# Mutations in a minibinder directed at an AraC family transcriptional regulator

The site posed a problem of mixed chemistry. Its helices placed nonpolar side chains, which favor burial, next to glutamates, and its loops added lysine and arginine, whose charges are costly to remove from water. The target was an AraC family transcriptional regulator from Oscillospiraceae, and the binder was an 87-residue minibinder.

Target sequence: MDDEERWRAVRDCDPAWDGRFFYGVKTTGIYCRPSCRSRLPDRQNIRYFPSAKAAEEAGFRPCKRCRPDLAAYRPEEELARAAAGWLEEHLSQPDALRALPGALGVNGDHLRALFRRQWGETPAAFLTRRRVESACRALKEGDAPVLQISQAVGFASLSAFYAAFRRQVGLSPGQYRRKALSKERCL

Starting binder sequence: GSEEEEILKRVKRVMDKLRKGEPISDKELEEAARALIENRDKVKAYMKEQGYSSYAIKYAPALLASAGVMPAALSDEFLKELEEFFQ

Predicted starting complex, target first:
């Protein structure tokens, strides 16, 4: 890994590089992990280290915000996991996405940002994907009307359900059910 | 007593700021984190009484940590204690 790659990781606050290198700010004497959300220093004021121990031996102190001295310190990952778990337990509630920030006690913009950084998708996209997966299961396991299934998995409108389902599965809900039940009869 | 009530009001103030996205001082964060460690059952009961979800209560340590600069008193030992507290 060269210094250009290290600089991009720091500039972008990329958590994928956490634990793989550290950077010290020469003017402050503080070292950080790549994902640190402290003010970005001028590139020429940065020195790179392979380990927290190396940074401390060079006289740098750990940043209080990102705690690069603590290997298990991953508060944003834990909060993103909590958000996903909460959404999973509340799939059937049409207003789950609107309720999520209040349920966790966190600002909505902050939550959306950390969720996207951690999982690569928005909470809205995650929720829709999981609702469609739940609908697929319900379509295969019984004969409930499609409208009833769409409501049970949390969609407020049937048209939104059909659009999301077709986008994710490539079939309409009825087509999917027919294909799945035909497969079971052959067995 | 009334000192306990004052500590819980400080925790509420910090939690309200986190919900609104308002800045929180290092002193406020330290006081809330210490209250959580030293009075965990009372803080959890208070948060439940105030309408916080079981998820917000369970992940309060991660929520505090994600808000900004954590006090130097938040050591590896403290973070391990918080993880065990909510396992």
């Amino acid at each position: 890994m060269d210094d250009e790659e290290r600089w991009r990781a720091v500039r972008d606050c990329d958590p994928a590089w956490d634990g793989r290198f550290f950077y010290g700010v020469k003017t402050t004497g503080i070292y950080c992990r790549p994902s640190c959300r402290s003010r970005l220093p001028d590139r020429q004021n940065i020195r790179y280290f392979p380990s927290a121990k190396a940074a401390e031996e060079a006289g740098f102190r750990p940043c209080k915000r990102c705690r690069p001295d603590l290997a298990a310190y991953r508060p944003e990952e834990e909060l993103a996991r909590a958000a996903a778990g909460w959404l999973e337990e509340h799939l059937s509630q049409p207003d789950a996405l609107r309720a999520l920030p209040g349920a966790l006690g966190v600002n909505g913009d902050h939550l959306r940002a950390l969720f996207r950084r951690q999982w690569g998708e928005t909470p809205a996209a995650f929720l829709t994907r999981r609702r469609v997966e739940s609908a697929c299961r319900a379509l295969k396991e019984g004969d409930a009307p499609v409208l009833q299934i769409s409501q049970a998995v949390g969609f407020a409108s049937l048209s939104a359900f059909y659009a999301a389902f077709r986008r994710q599965v490539g079939l309409s809900p009825g087509q999917y059910r027919r294909k799945a039940l035909s497969k079971e009869r052959c067995l | 007593g009334s000192e306990e009530e004052e500590i819980l009001k400080r925790v509420k103030r910090v939690m309200d700021k986190l919900r609104k996205g308002e800045p929180i001082s290092d002193k406020e964060l330290e006081e809330a984190a210490r209250a959580l460690i030293e009075n965990r059952d009372k803080v959890k009961a208070y948060m439940k009484e105030q309408g916080y979800s079981s998820y917000a209560i369970k992940y309060a340590p991660a929520l505090l940590a994600s808000a900004g600069v954590m006090p130097a008193a938040l050591s590896d030992e403290f973070l391990k204690e918080l993880e065990e507290f909510f396992q």

Every structure and binding effect described here was predicted by computation, not measured. Each trial mutated the working design, meaning the best binder up to that point, and was compared with it.

Trial 1. Introducing Ala62 to Ile, Leu79 to Gln and Phe86 to Arg into the starting binder increased its predicted affinity for the target. The starting binder could not be placed reliably, but now Ile62 in helix 4 lay against target Pro75, Glu78 and Leu79. In helix 5, Arg86 formed a salt bridge with target Glu78, while Gln79 made no consistent contact. Added nonpolar bulk and charge pairing may both have helped. All three mutations were carried forward.

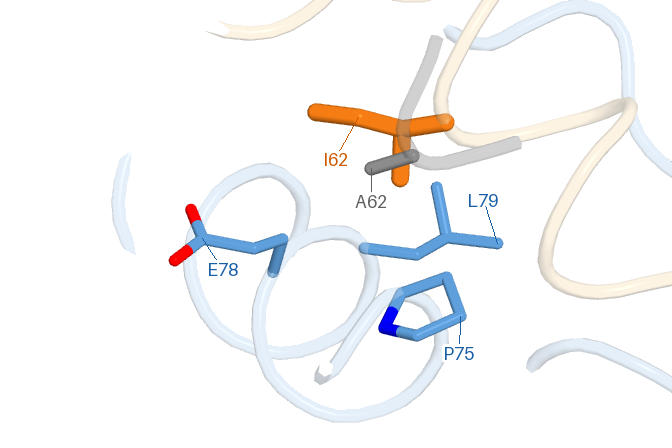
Ala62 to Ile beside target Pro75, Glu78 and Leu79, with the old side chain gray, the new one orange and target residues blue. Only one of the repeated predictions is pictured each time, with dashes for its possible hydrogen bonds; only those that persist from model to model count as bonds in the text.

Trial 2. Phe85 to Met, in helix 5, likely favored complex formation. The phenylalanine had no lasting contact with the target, whereas the methionine grazed target Glu78, and binder Tyr55 gained contact with target Ala82. So light a touch hardly explained the gain, although a flexible side chain may have let the helices settle better. This variant became the working design.

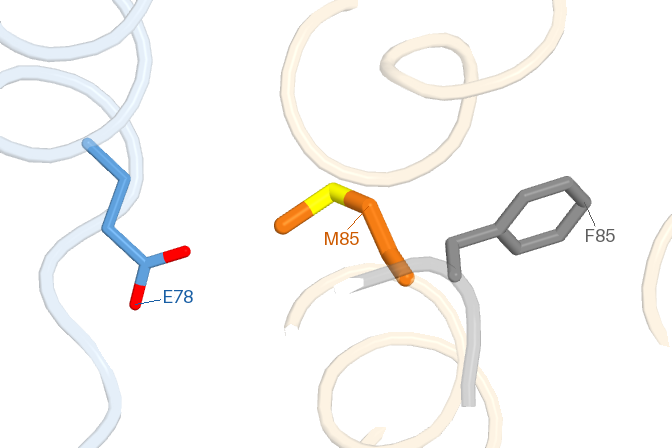
Phe85 to Met, shown with target Glu78.

Trial 3. In the Gln79 to Leu variant, predicted recognition of the target was about equal to that of the working design. This helix 5 glutamine had only brushed target Leu70 and Ala72, while leucine rested against target Leu70 and Tyr73. The closer nonpolar contact brought no clear benefit by itself, and the mutation was not kept.

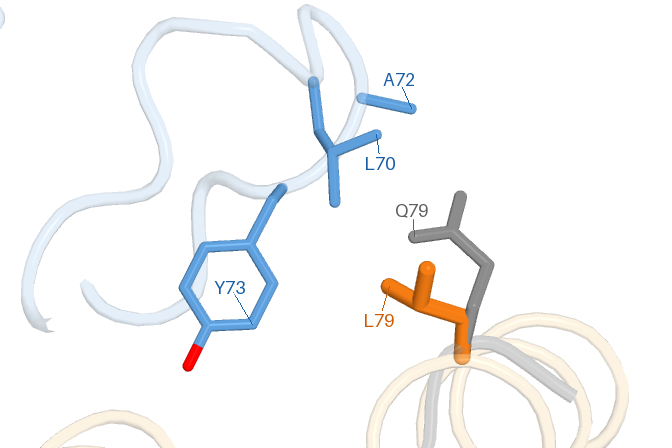
Gln79 to Leu, shown with target Leu70, Ala72 and Tyr73.

Trial 4. Introducing Ser66 to Ile and Val69 to Lys greatly decreased predicted affinity, leaving no reliable model of the complex. Ser66 in helix 4 had lain against target Pro75 and Glu76, and Val69 in the following loop against target Lys64 and Arg65. Isoleucine may have been too bulky, and lysine may have been repelled by the basic residues. Neither was retained.

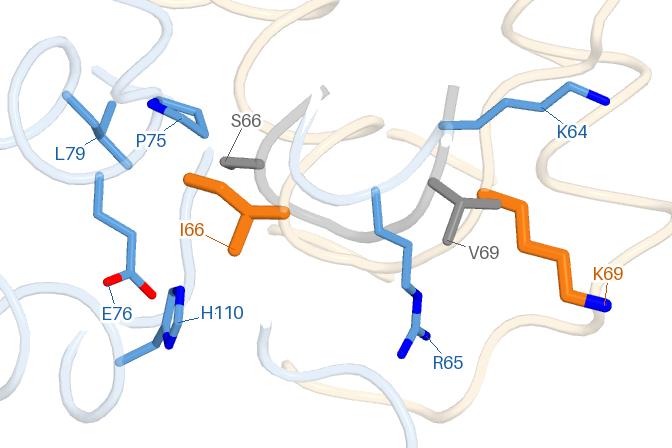
Ser66 to Ile and Val69 to Lys, with target residues including Lys64, Arg65, Pro75 and Glu76.

Trial 5. Ala65 to Arg with Ala72 to Gly likely disfavored complex formation strongly, and the binder's placement became uncertain. Ala65 in helix 4 had fitted against target Tyr73 and Pro75, where arginine may have lacked room. Binder Ala72 had only skimmed target Arg67, but glycine, a poor helix former, could have loosened helix 5. The working design was unchanged.

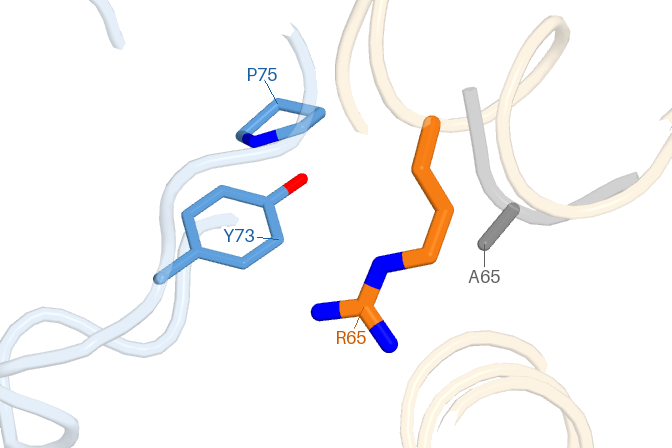
Ala65 to Arg, shown with target Tyr73 and Pro75.

Trial 6. In the variant with Tyr55 to Trp and Ile62 to Leu, both in helix 4, predicted recognition roughly matched that of the working design. Tryptophan covered target Ala82, Trp86 and Leu104 as tyrosine had, but without its hydrogen bonds to the target backbone. Leucine kept the contacts with target Glu78 and Leu79 and also met Pro75, while binder Arg86 lost a hydrogen bond to the backbone of target Ala72. Similar side chains apparently preserved enough packing, but neither mutation was adopted.

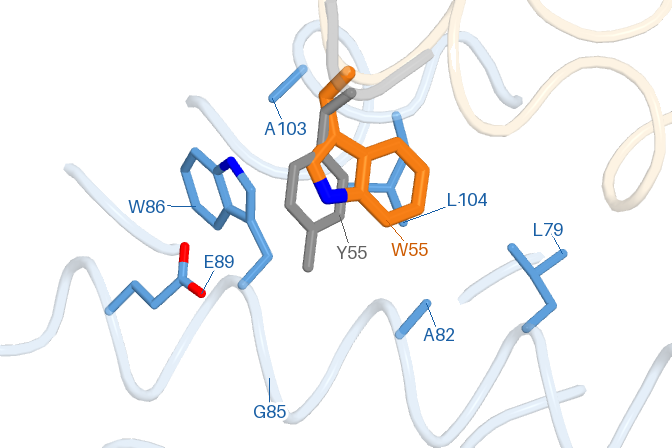
Tyr55 to Trp, with target residues including Ala82, Trp86 and Leu104.

Trial 7. Introducing Ala56 to Tyr, Ala65 to Ser and Ala72 to Gly sharply decreased predicted affinity, and no dependable complex emerged. Ala56 in helix 4 had touched target Leu104 and shared a backbone hydrogen bond with target Ala103, an approach perhaps too close for tyrosine. Serine added polarity where Ala65 had met target Tyr73 and Pro75, and glycine again removed a methyl group near target Arg67. The effects could not be separated, and all three mutations were dropped.

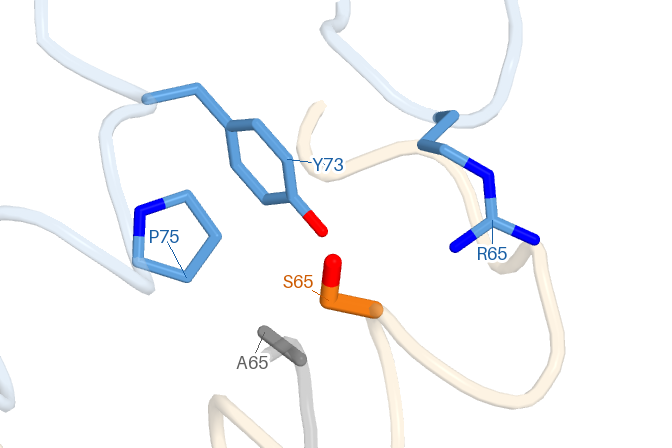
Ala65 to Ser, with the variant laid onto the earlier design's pose beside target Arg65, Tyr73 and Pro75.

Trial 8. Tyr59 to Val, Ser75 to Asp and Gln79 to Ile together likely disfavored complex formation by a wide margin. In helix 4, residue 59 traded contact with target Ala82 for Leu104. In helix 5, Ile79 reached target Tyr73, but Asp75, despite its complementary charge, only grazed target Arg67, to which serine had hydrogen bonded. Binder Tyr55 and Arg86 lost hydrogen bonds to the target backbone, and Arg86 approached the like charge of target Arg81. These costs seemingly outweighed new contacts, such as binder Leu82 with target Glu78, and the variant was set aside.

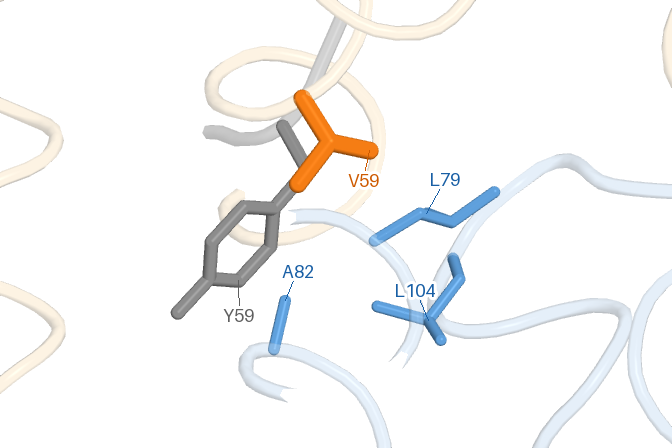
Tyr59 to Val, with the old binder laid onto the new pose beside target Leu79, Ala82 and Leu104.

Trial 9. With Arg19 to Trp and Arg86 to Lys, predicted recognition was far poorer than in the working design, and the binder had no well-defined position. Arg19 in helix 1 had rested on target Gly105, where a rigid indole may have fitted badly. Arg86 had paired with target Glu78 and hydrogen bonded to the backbone of target Ala72. Lysine kept the charge but lacked the branched guanidinium group that may have served both partners. Both arginines stayed.

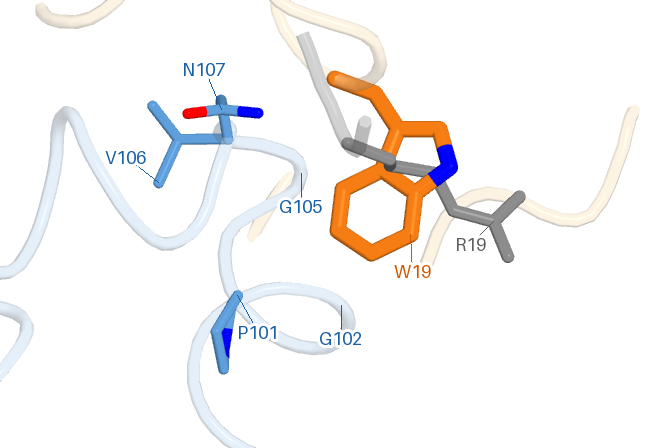
Arg19 to Trp, with target residues including Gly105, Val106 and Asn107.

Trial 10. Introducing Leu63 to Ser and Gly68 to Gln greatly decreased computed affinity, and the complex could not be modelled with confidence. Leu63 in helix 4 had covered target Leu79 and Val106, a nonpolar patch that a small polar serine would fill poorly. Gly68, lightly touching target Arg65, may have allowed a loop conformation unfavorable for glutamine. Neither mutation was kept.

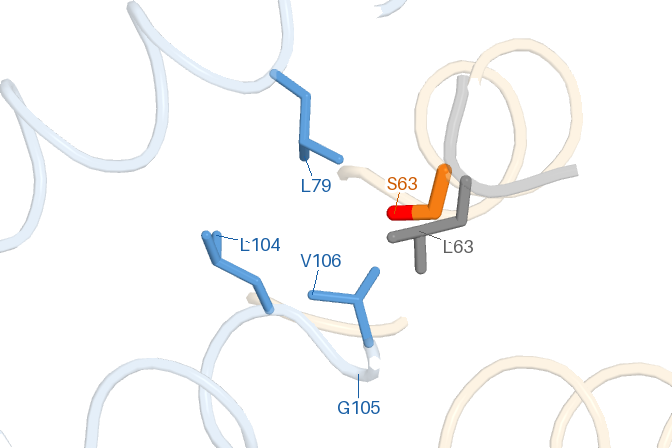
Leu63 to Ser, shown with target Leu79, Leu104, Gly105 and Val106.

Trial 11. Arg19 to Asp with Ala72 to Glu likely disfavored complex formation strongly, yielding no trustworthy arrangement of the chains. Aspartate shortened the side chain that had lain on target Gly105 and reversed its charge. Glutamate at binder position 72 could in principle have paired with nearby target Arg67, but any such attraction appeared insufficient. The working design stood.

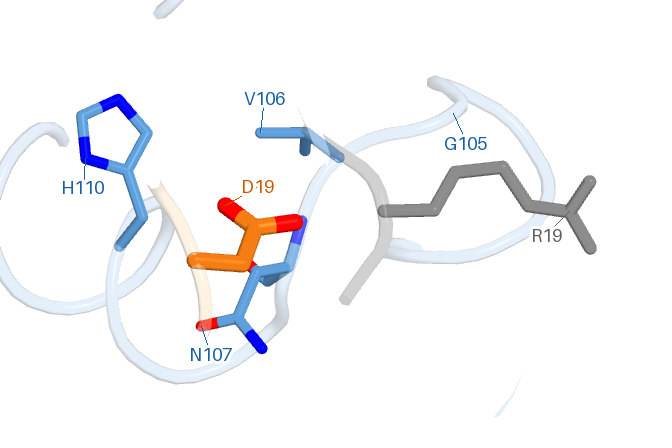
Arg19 to Asp, with the variant laid onto the earlier design's pose beside target Gly105, Val106, Asn107 and His110.

Trial 12. In the variant with Arg19 to Lys and Leu63 to Lys, predicted recognition was far poorer than in the working design, with no reliable placement. The first mutation preserved the positive charge near target Gly105. The second put a charge where leucine had met target Leu79 and Val106, making it the more plausible cause, though it was not tested alone. Both were discarded.

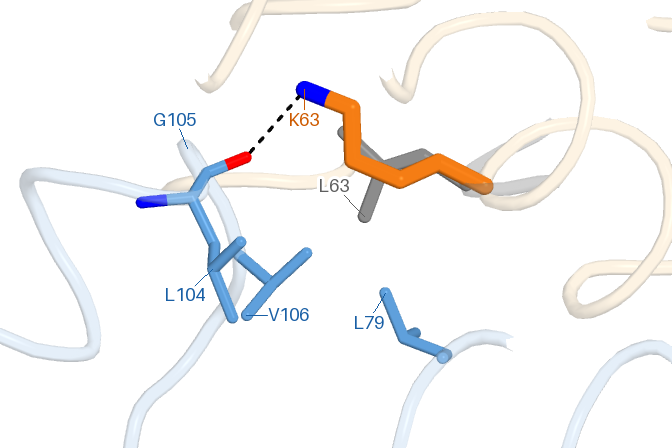
Leu63 to Lys, shown with target Leu79, Leu104, Gly105 and Val106.

Trial 13. Introducing Phe78 to Ile and Gln79 to Leu into helix 5 increased predicted affinity. Phe78 had made no persistent contact, whereas Ile78 met target Tyr73, and binder Leu79 replaced the light touch of glutamine with packing against target Leu70, Ala72 and Tyr73. Target Arg67 gained a salt bridge with binder Asp76 and a hydrogen bond to the backbone of binder Ala72. Binder Ser75 also reached target Tyr73, while binder Ser66 left target Pro75. Because Gln79 to Leu alone had been neutral in trial 3, Ile78 appeared responsible, by itself or in concert with the leucine. Both mutations entered the working design.

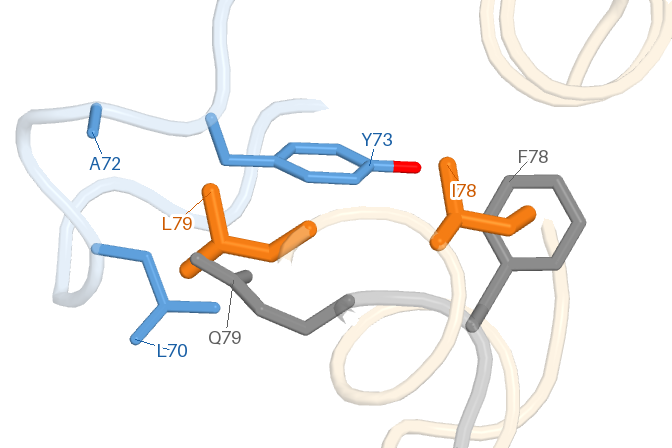
Gln79 to Leu and Phe78 to Ile, shown with target Leu70, Ala72 and Tyr73.

Trial 14. Gly68 to Glu likely disfavored complex formation severely, and the binder could no longer be placed with confidence. The faint contact between glycine and target Arg65 did not explain this, particularly as glutamate offered an opposite charge. As in trial 10, the binder's loop may have needed the small size or backbone freedom of glycine, which was retained.

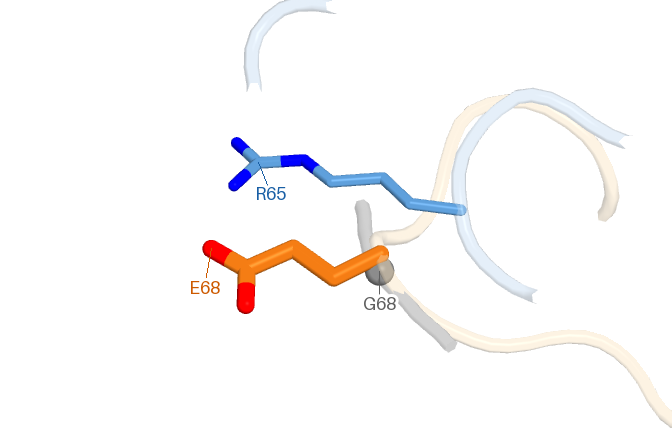
Gly68 to Glu, shown with target Arg65.

Trial 15. With Leu18 to Tyr, Ile62 to Ala and Met70 to Glu, predicted recognition was poorer than in the working design, and the binder shifted. Tyr18 in helix 1 met target Val106 and hydrogen bonded to target His110, while the backbone bond with target Asn107 passed from binder residue 18 to Arg19. Ala62 kept the neighbors of isoleucine and added a backbone hydrogen bond to target Tyr73, but offered less nonpolar surface. In the loop, Glu70 lost the slight contact of methionine with target Lys64. Binder Leu63, Val69 and Ala72 also gave up interactions with target Val106, Arg65 and Arg67, respectively. The losses apparently exceeded the gains, and the variant was not adopted.

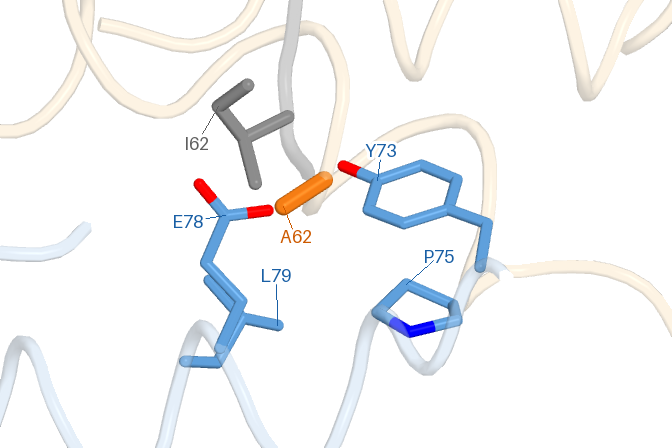
Ile62 to Ala, shown with target Tyr73, Pro75, Glu78 and Leu79.

Trial 16. Tyr59 to Met with Leu82 to Lys likely disfavored complex formation strongly, and no convincing complex remained. Methionine removed the aromatic residue that had rested on target Ala82. Leu82 in helix 5 had lain along target Glu78, where lysine may have packed less well or competed with binder Arg86. Neither mutation was kept.

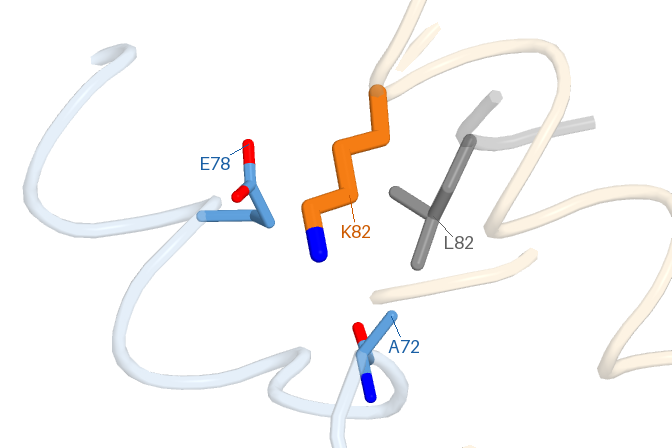
Leu82 to Lys, with the variant laid onto the earlier design's pose beside target Ala72 and Glu78.

The best design overall came from trial 13 and was predicted to bind far better than the starting binder. It differed by Ala62 to Ile, Phe78 to Ile, Phe85 to Met and Phe86 to Arg, and its interface was modelled with confidence.

Final binder sequence: GSEEEEILKRVKRVMDKLRKGEPISDKELEEAARALIENRDKVKAYMKEQGYSSYAIKYAPILLASAGVMPAALSDEILKELEEMRQ

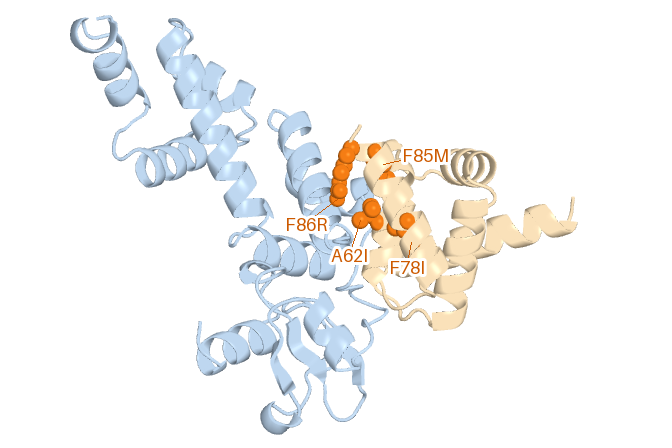
The whole final complex, with the target pale blue, the binder pale orange and side chains that differ from the start as orange spheres.

For this target, the predictions favored a largely nonpolar face on binder helix 4. It comprised aromatic residues at 55 and 59 near target Ala82, isoleucine or leucine at 62 and leucine at 63 around target Leu79, and alanines at 56 and 65. On helix 5, they favored aliphatic residues at 78 and 79 against target Tyr73, Ser75 and Asp76 as polar partners for target Arg67, and Leu82, Met85 and Arg86 around target Glu78. Binder Leu18, Arg19 and Ser53 completed the interface along target Ala103 to Asn107.

The predictions argued most directly against glutamate in place of binder Gly68. Less certainly, because the mutations came in combinations, they disfavored polar residues at binder position 63, added bulk at 56, 65 or 66, positive charge at 69, and replacement of Arg19, Tyr59, Ala72 or Arg86. Placing an opposite charge near a charged target residue was not in itself enough to improve predicted binding.